Designing a nanobody against a Ruminococcus CopG domain protein

The starting design is a 122-residue nanobody modelled against a helical surface of its target, a ribbon-helix-helix CopG domain-containing protein from Ruminococcus. All structures and binding effects here are computed rather than measured, and may be mistaken.

Target sequence, possibly one domain of the protein: MCKIKTILTHVRIPEDIIDDIKREAEKKGTDISKEVVYMLRHYKHPLTPFVVIKIQNIVNRACTIAMRYAPDIVRELQRDMNELWKYLK

Starting nanobody: QVQLQESGGGLVQAGGSLRLSCAASGNIGSFNFSGWYRQAPGKEREFVAGIDSGGITYYADSVKGRFTISRDNAKNTVYLQMNSLKPEDTAVYYCAVLKYTVSGGLKIYLYWGQGTQVTVSS

This is the structural model for those sequences.
């Protein structure tokens, strides 16, 4: 397996954000640099199982309500969710 | 993948009763909402009755006390018992089901039946 080329660079990050990154790196047993790379590679797909479940519950409740008042809106919601999903992949 | 088959419509005199059925086929799991809608000539489609996954039922004010929605999960069938029918109940009745799944995406499916005519004569 070839080693990936890395470049040292400098950025200013708010203290509360860097503290969160440190905490996550410790939780995973890794270092800050690896956690930052992980986050950058996944920033377009930030959905954890918890977030996915919460989004599903919100959409389910909204669609169920729409079925009683304006079922045509359900098709619009479906279209919007499909578009959103494309951007989250 | 869900196909809906409606039955039970027809001609009935005012005060009479009809029972509509909506049988679902295909890859069938539990539906998140099932409902009946109606459209009279020259009018918009309106909600009549619905039942959610928890078994909670909902009714339009115009049919409360006269219509009863129920579900048979073993037969994948939703029923609308219509009693004390009035001429203003005349319409094409449509079954609709809402299903959503989470398997690599947030997918929402709304399926409609083809409709069944209910005609209530005075």
């Amino acid at each position: 397996m070839c080693k990936i080329k890395t470049i040292l660079t400098h950025v200013r990050i708010p203290e509360d954000i860097i503290d969160d990154i440190k905490r996550e790196a410790e939780k995973k047993g890794t270092d800050i640099s690896k956690e930052v790379v992980y986050m950058l590679r996944h920033y377009k797909h930030p959905l954890t199982p918890f977030v996915v479940i919460k989004i599903q519950n919100i959409v389910n409740r909204a669609c169920t309500i729409a079925m009683r008042y304006a079922p045509d809106i359900v098709r619009e919601l479906q279209r919007d969710m499909n578009e959103l999903w494309k951007y989250l992949k | 993948q869900v196909q809906l088959q409606e039955s039970g419509g027809g001609l009935v005199q005012a005060g009479g009763s009809l029972r509509l059925s909506c049988a679902a086929s295909g890859n069938i799991g539990s539906f998140n909402f099932s409902g009946w809608y109606r459209q009279a000539p020259g009018k918009e489609r309106e909600f009549v009755a619905g039942i959610d996954s928890g078994g909670i039922t909902y009714y339009a004010d115009s049919v409360k006390g006269r219509f009863t929605i129920s579900r048979d999960n073993a037969k994948n069938t939703v029923y609308l018992q219509m009693n004390s029918l009035k001429p203003e109940d005349t319409a094409v009745y449509y079954c609709a089901v809402l299903k959503y799944t989470v398997s690599g995406g947030l997918k929402i499916y709304l399926y409609w039946g083809q409709g069944t005519q209910v005609t209530v004569s005075s």

Numbering runs sequentially along each chain and follows no antibody scheme. In the binder's CDR3 loop, Leu98, Leu106, Ile108 and Leu110 cover a hydrophobic stretch formed by target Ile55, Val59, Cys63, Met67, Val74, Leu77 and Met81. Binder Tyr100 hydrogen-bonds to target Asn60. Binder Phe33, Phe47 and Tyr58 gather around target Arg68, while the binder's framework residues Tyr37 and Trp112 meet target Pro71. Each variant swaps binder residues in the parent sequence, meaning the best design so far, and is compared with it.

1. With isoleucine in place of Tyr100, which way does binding move? Prediction: upward, binding improves. This CDR3 position gives up its hydrogen bond to target Asn60 but still touches that residue, and now reaches target Val59 and Cys63. A branched hydrocarbon probably suits this nonpolar patch better than a long, polar-tipped ring. The swap enters the parent sequence.

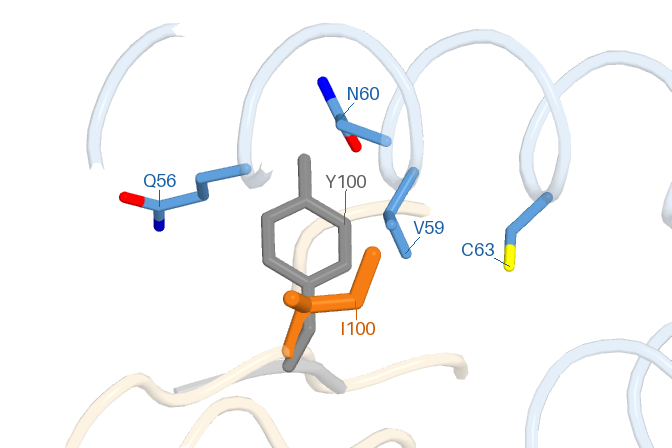
Isoleucine (orange) in place of Tyr100 (gray), with target Gln56, Val59, Asn60 and Cys63 in blue. The close-ups each come from a single predicted structure, whose polar contacts are dashed; the text follows the consensus of the predictions, so the two can differ.

2. Could you say whether glycine in place of Asp52, with tyrosine in place of Gly105, favours binding? Prediction: no, the pair is unfavourable. In CDR2, position 52 loses a faint contact with target Thr64. In CDR3, the new ring lies against target Trp85, which glycine only grazed, and Lys89. Contacts form elsewhere too, but binder Leu98 leaves target Met67. That loss may outweigh the gains, though neither swap can be blamed alone. Both are dropped.

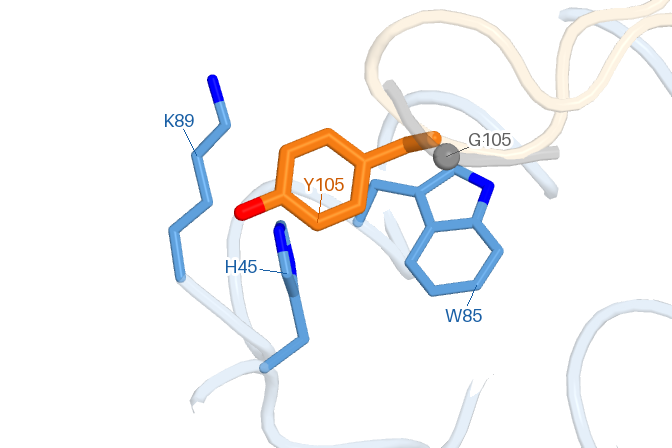
Tyrosine in place of Gly105 near target Trp85 and Lys89, with the parent overlaid on the new pose.

3. Is tryptophan in place of Tyr58 a gain-of-affinity swap? Prediction: no, affinity is about the same. Either ring at this CDR2 position rests against target Arg68. Aromatic faces pair well with arginine, and the larger one apparently adds little. Tyrosine stays.

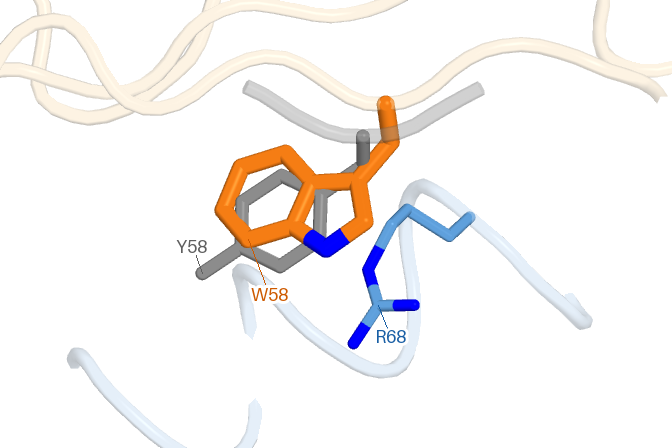
Tryptophan in place of Tyr58, beside target Arg68.

4. For the variant with asparagine in place of Asp52, what is the direction of any change in binding? Prediction: no clear change either way. The swap removes a negative charge and a glancing contact with target Thr64, so neither seems to matter much. The parent sequence stands.

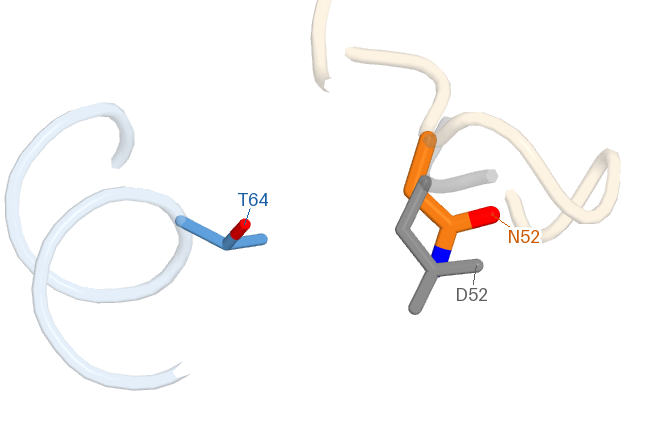
Asparagine in place of Asp52, near target Thr64.

5. Is aspartate in place of Leu110 a favourable change for binding? Prediction: roughly neutral, neither favourable nor harmful. This CDR3 residue keeps target Val74 and loses Met67, while gaining a salt bridge to target Arg75 and a hydrogen bond to Gln78. Binder Tyr37 and Ile100 also lose some packing. The polar gains appear to offset the nonpolar losses, and leucine is retained.

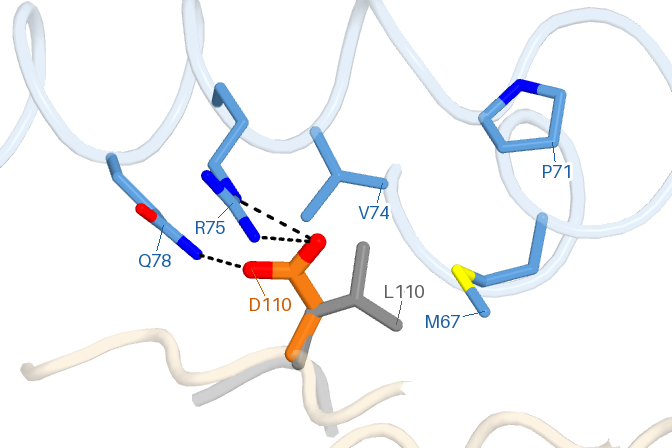
Aspartate in place of Leu110, with target Met67, Val74, Arg75 and Gln78.

6. Does proline in place of Ile108 raise affinity? Prediction: yes, affinity improves. Proline keeps isoleucine's contacts with target Val59, Cys63, Leu77, Gln78 and Met81 and adds Val74, although the backbone hydrogen bond to Gln78 goes. Binder Lys107 now hydrogen-bonds to target Asn82 and binder Tyr109 meets target Gln78, while some packing earlier in the loop is lost. The compact ring may fill the hydrophobic site while holding CDR3 in a useful shape. Proline is carried forward.

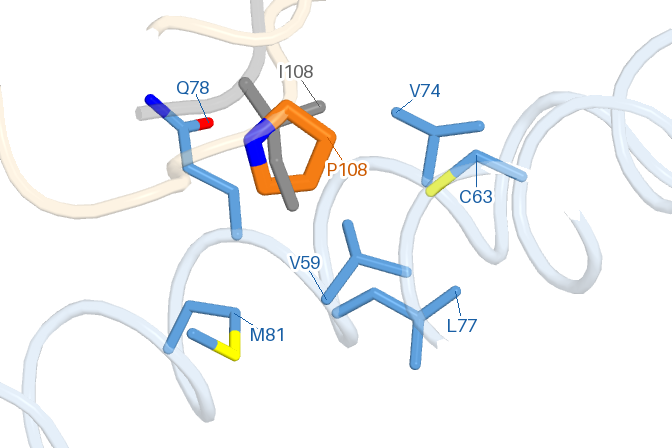
Proline in place of Ile108, among target Val59, Cys63, Val74, Leu77, Gln78 and Met81.

7. Which way does binding go with leucine in place of Pro108? Prediction: sharply downward. Leucine restores the backbone hydrogen bond to target Gln78 but misses Val74 and Met81, and binder Lys107 lets go of target Asn82. Hydrophobic character alone seems insufficient here, with proline's shape or rigidity counting for more. Proline stays.

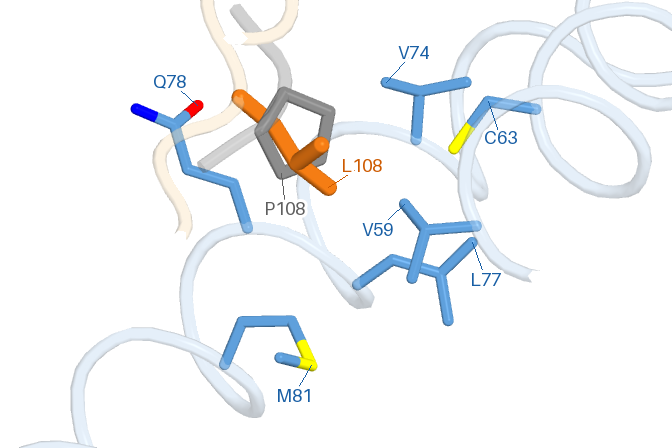
Leucine in place of Pro108, among target Val59, Cys63, Val74, Leu77, Gln78 and Met81.

8. Would tyrosine in place of Pro108 be favourable for binding? Prediction: no, highly unfavourable. The variant has no reliable modelled pose, so its contacts are unknown. A bulky phenol plausibly fails to fit where proline nestles among target Val59, Leu77 and Met81. The swap is discarded.

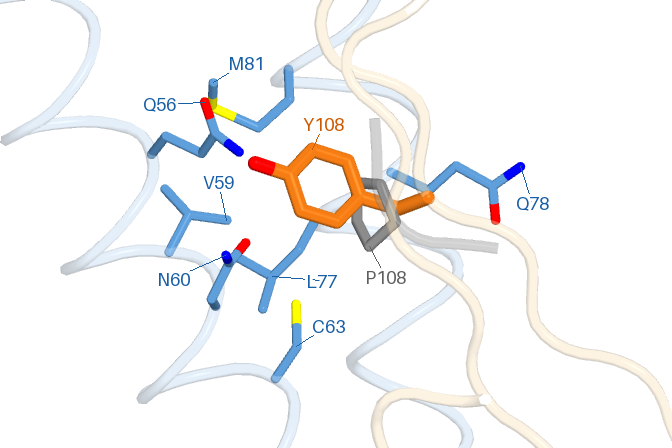
Tyrosine in place of Pro108, with target Val59, Cys63, Leu77 and Met81.

9. Is affinity gained with glutamine in place of Asn32 and aspartate in place of Ile100? Prediction: no, it falls steeply. In the parent sequence, Asn32 of CDR1 hydrogen-bonds to target Asn60, and Ile100 lies against target Val59 and Asn60. The variant cannot be placed with confidence. A charge beside valine could be costly, as could lengthening the amide side chain, but the effects are not separated. Neither swap is kept.

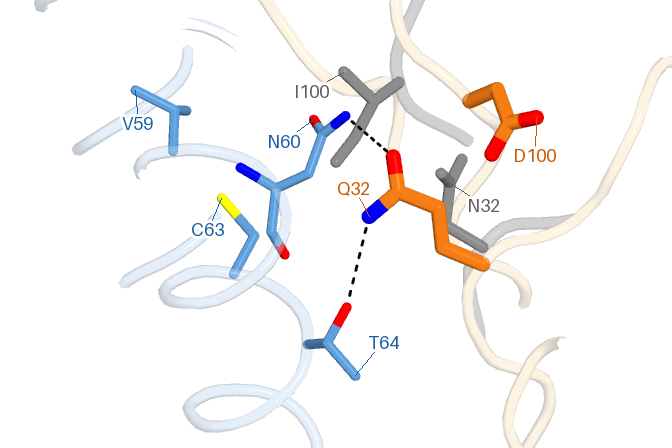
Glutamine in place of Asn32 and aspartate in place of Ile100, with target Val59, Asn60, Cys63 and Thr64.

10. With tyrosine in place of Phe33 and methionine in place of Gly105, how does binding change? Prediction: it deteriorates. The CDR1 ring still meets target Thr64, Met67 and Arg68, and methionine leans on target Trp85, which glycine only brushed. However, the binder shifts. Despite new contacts elsewhere, its Ile100 leaves target Val59 and its Leu106 leaves target Ile55 and Gln56. That displacement, from either swap or both, may explain the decline. The parent sequence stands.

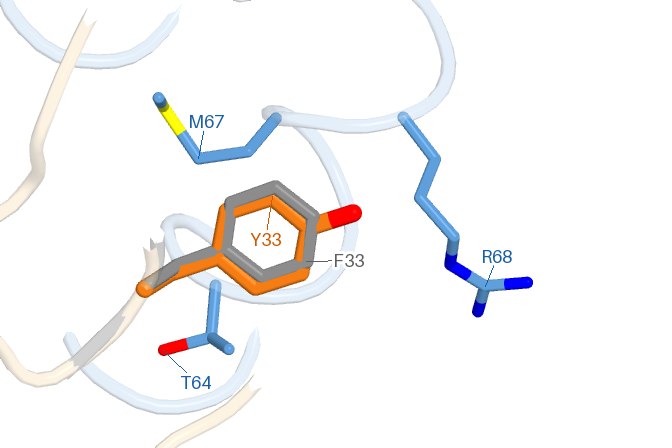
Tyrosine in place of Phe33 near target Thr64, Met67 and Arg68, with the parent overlaid on the new pose.

11. Could you say whether alanine in place of Leu98, with phenylalanine in place of Leu106, helps binding? Prediction: no, the pair is very unfavourable. In the parent sequence, Leu98 covers target Cys63, Thr64, Met67 and Val74, and Leu106 meets target Ile55, Gln56 and Trp85. No dependable pose emerges for the variant. Alanine may leave a hollow, phenylalanine may crowd its site, or both. The leucines stay.

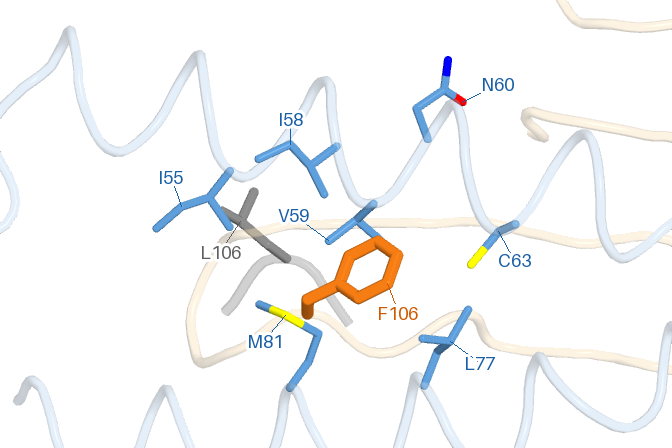
Phenylalanine in place of Leu106, overlaid on the parent's pose, with target Ile55, Val59, Leu77 and Met81.

12. Do glutamine in place of Leu98 and serine in place of Pro108 increase affinity? Prediction: no, they greatly reduce it. Both original residues touch target Cys63 and Val74, in the middle of the hydrophobic stretch. The new pose is too uncertain to read, but polar side chains probably match this surface poorly, and serine also frees the backbone. Both swaps are rejected.

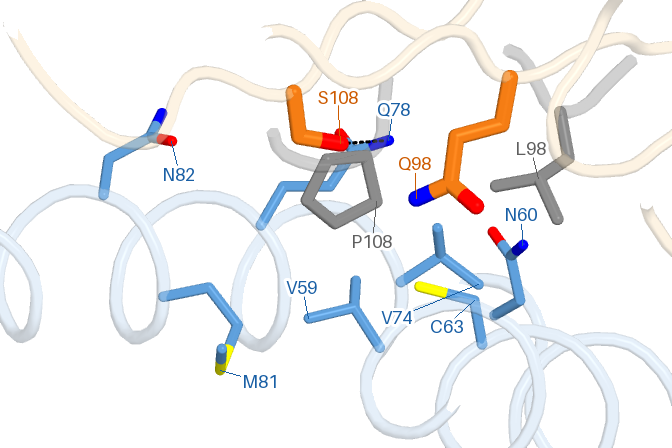
Glutamine in place of Leu98 and serine in place of Pro108, with target Val59, Cys63, Val74 and Met81.

13. In which direction does binding move with tyrosine in place of Leu106 and aspartate in place of Leu110? Prediction: downward. Tyrosine trades target Ile55 for Val52 and hydrogen-bonds to Gln56. Aspartate forms a salt bridge with target Arg75 but gives up Met67 and Pro71. Since the aspartate is neutral in variant 5, suspicion falls on tyrosine, although the parent sequence has changed since then. Neither is adopted.

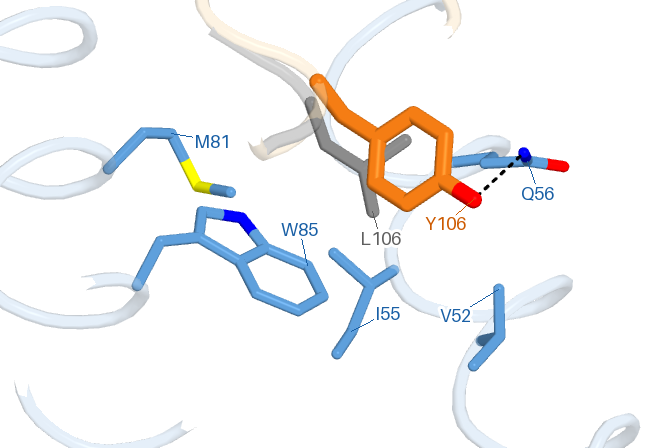
Tyrosine in place of Leu106, with target Val52, Ile55, Gln56 and Trp85.

14. Is leucine in place of Ala96 favourable for binding? Prediction: no, strongly unfavourable. Alanine, at the base of CDR3, only skims target Met67, and with leucine no trustworthy pose is found. A light contact need not mean spare room: the larger side chain may crowd the interface or disturb the loop's footing. Alanine remains.

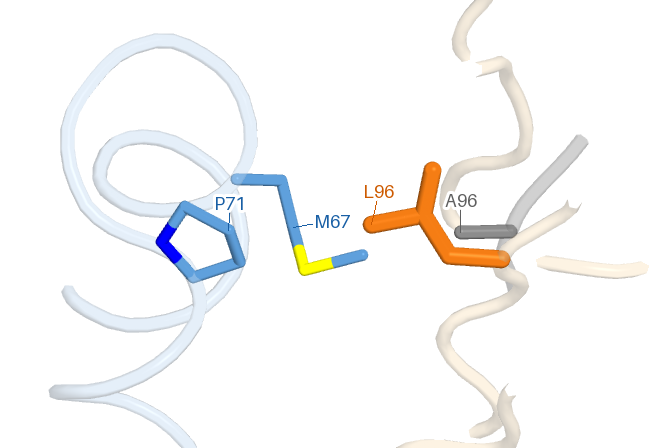
Leucine in place of Ala96, near target Met67 and Pro71.

15. Are glutamine in place of Gly105 and proline in place of Tyr109 a gain-of-affinity pair? Prediction: no, affinity drops. Position 105 exchanges faint contacts with target Met81 and Trp85 for an equally faint one with Asn82. Proline keeps target Gln78 and adds Val74 and Arg75. Yet the pose moves, separating binder Tyr37, Ile100 and Leu106 from target Pro71, Val59 and Ile55 respectively. The local gains seem not to repay those losses, and the parent sequence is unchanged.

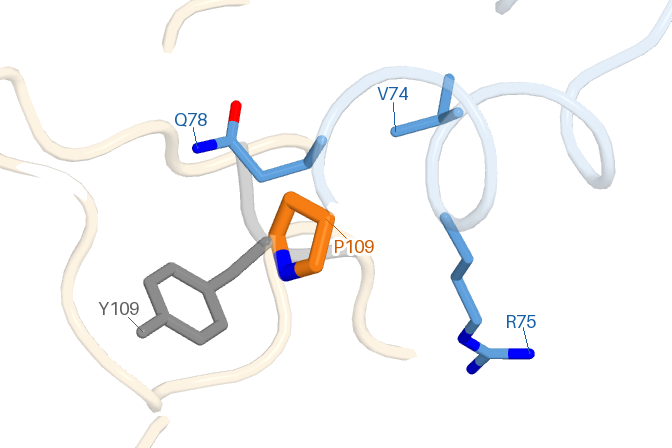
Proline in place of Tyr109, with target Val74, Arg75 and Gln78.

16. For glycine in place of Leu106 with valine in place of Lys107, which way does binding go? Prediction: upward, it improves. Glycine forfeits leucine's packing against target Ile55, Gln56 and Trp85, but its backbone hydrogen-bonds to Trp85. Valine loses lysine's hydrogen bond to target Asn82, while still touching it and adding Gln78. The contacts do not fully explain the gain, though the loop may settle more comfortably. Both swaps join the parent sequence.

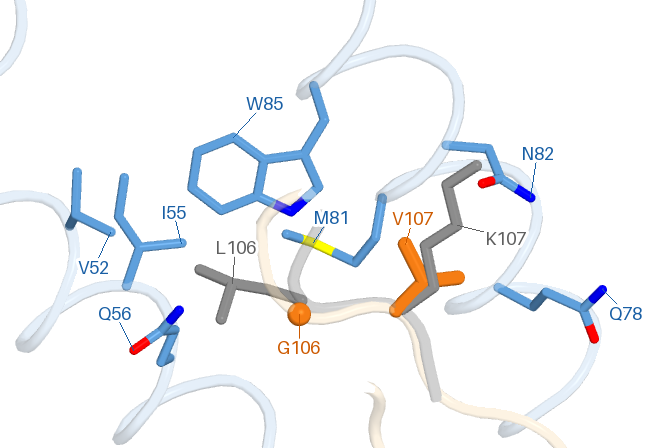
Glycine in place of Leu106 and valine in place of Lys107, with target Ile55, Gln56, Gln78, Asn82 and Trp85.

17. Would valine in place of Gly106, with histidine in place of Tyr109, favour binding? Prediction: yes, the pair is favourable. Valine keeps the backbone hydrogen bond to target Trp85 and adds packing against target Ile55, Gln56, Val59 and Trp85. Histidine hydrogen-bonds to target Gln78, where tyrosine simply rested. The backbone of binder Gly104 also bonds to target Lys89, while binder Arg45 loses a salt bridge to target Asp72. Both the refilled hydrophobic site and the new hydrogen bonds may contribute. Both swaps are kept.

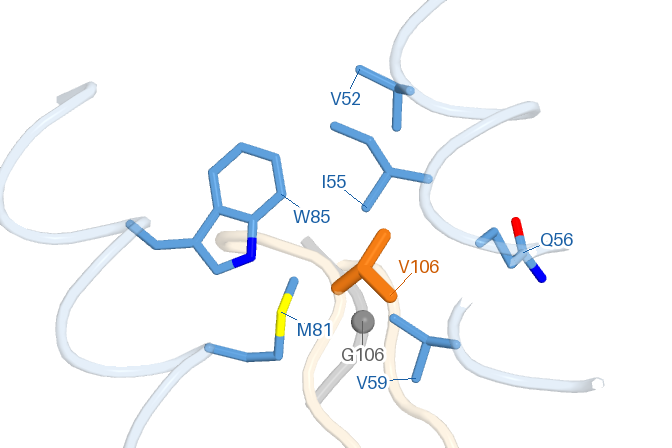
Valine in place of Gly106, with target Ile55, Gln56, Val59 and Trp85.

The best design overall is variant 17, which differs from the start by carrying Ile100, Val106, Val107, Pro108 and His109. Its interface is modelled with confidence, and it is predicted to bind far better than the starting nanobody.

Final sequence: QVQLQESGGGLVQAGGSLRLSCAASGNIGSFNFSGWYRQAPGKEREFVAGIDSGGITYYADSVKGRFTISRDNAKNTVYLQMNSLKPEDTAVYYCAVLKITVSGGVVPHLYWGQGTQVTVSS

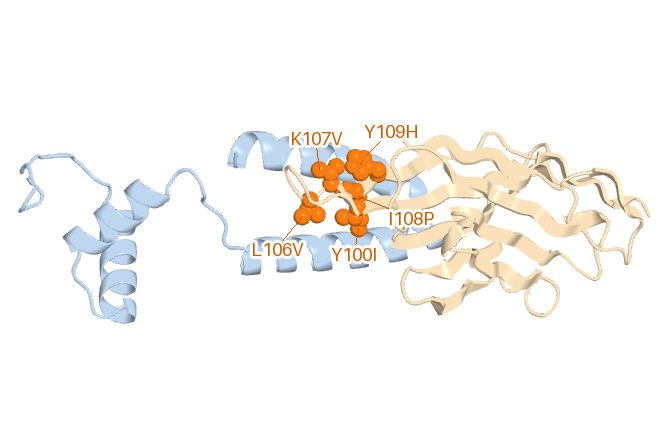
The whole final complex, with the target pale blue, the binder pale orange and side chains that differ from the start as orange spheres.

Against this target, the predictions favour compact, nonpolar CDR3 side chains along the hydrophobic face of the helices. The clearest evidence, from single swaps, supports binder Ile100 beside target Val59 and binder Pro108 among target Val59, Cys63, Leu77 and Met81. Paired swaps support keeping binder Leu98 over target Met67, placing valines at binder positions 106 and 107, and offering target Gln78 a hydrogen bond from binder His109. Aromatic binder residues around target Arg68 and Pro71 complete the modelled interface, though they are little tested. Binder positions 52, 58 and 110 tolerate asparagine, tryptophan and aspartate respectively, without benefit.

The predictions disfavour replacing binder Pro108 or enlarging Ala96 to leucine. Less certainly, because these swaps come in pairs, they also disfavour small or polar residues at binder position 98, a negative charge at 100, larger residues in place of Gly105, and aromatic rings at 106.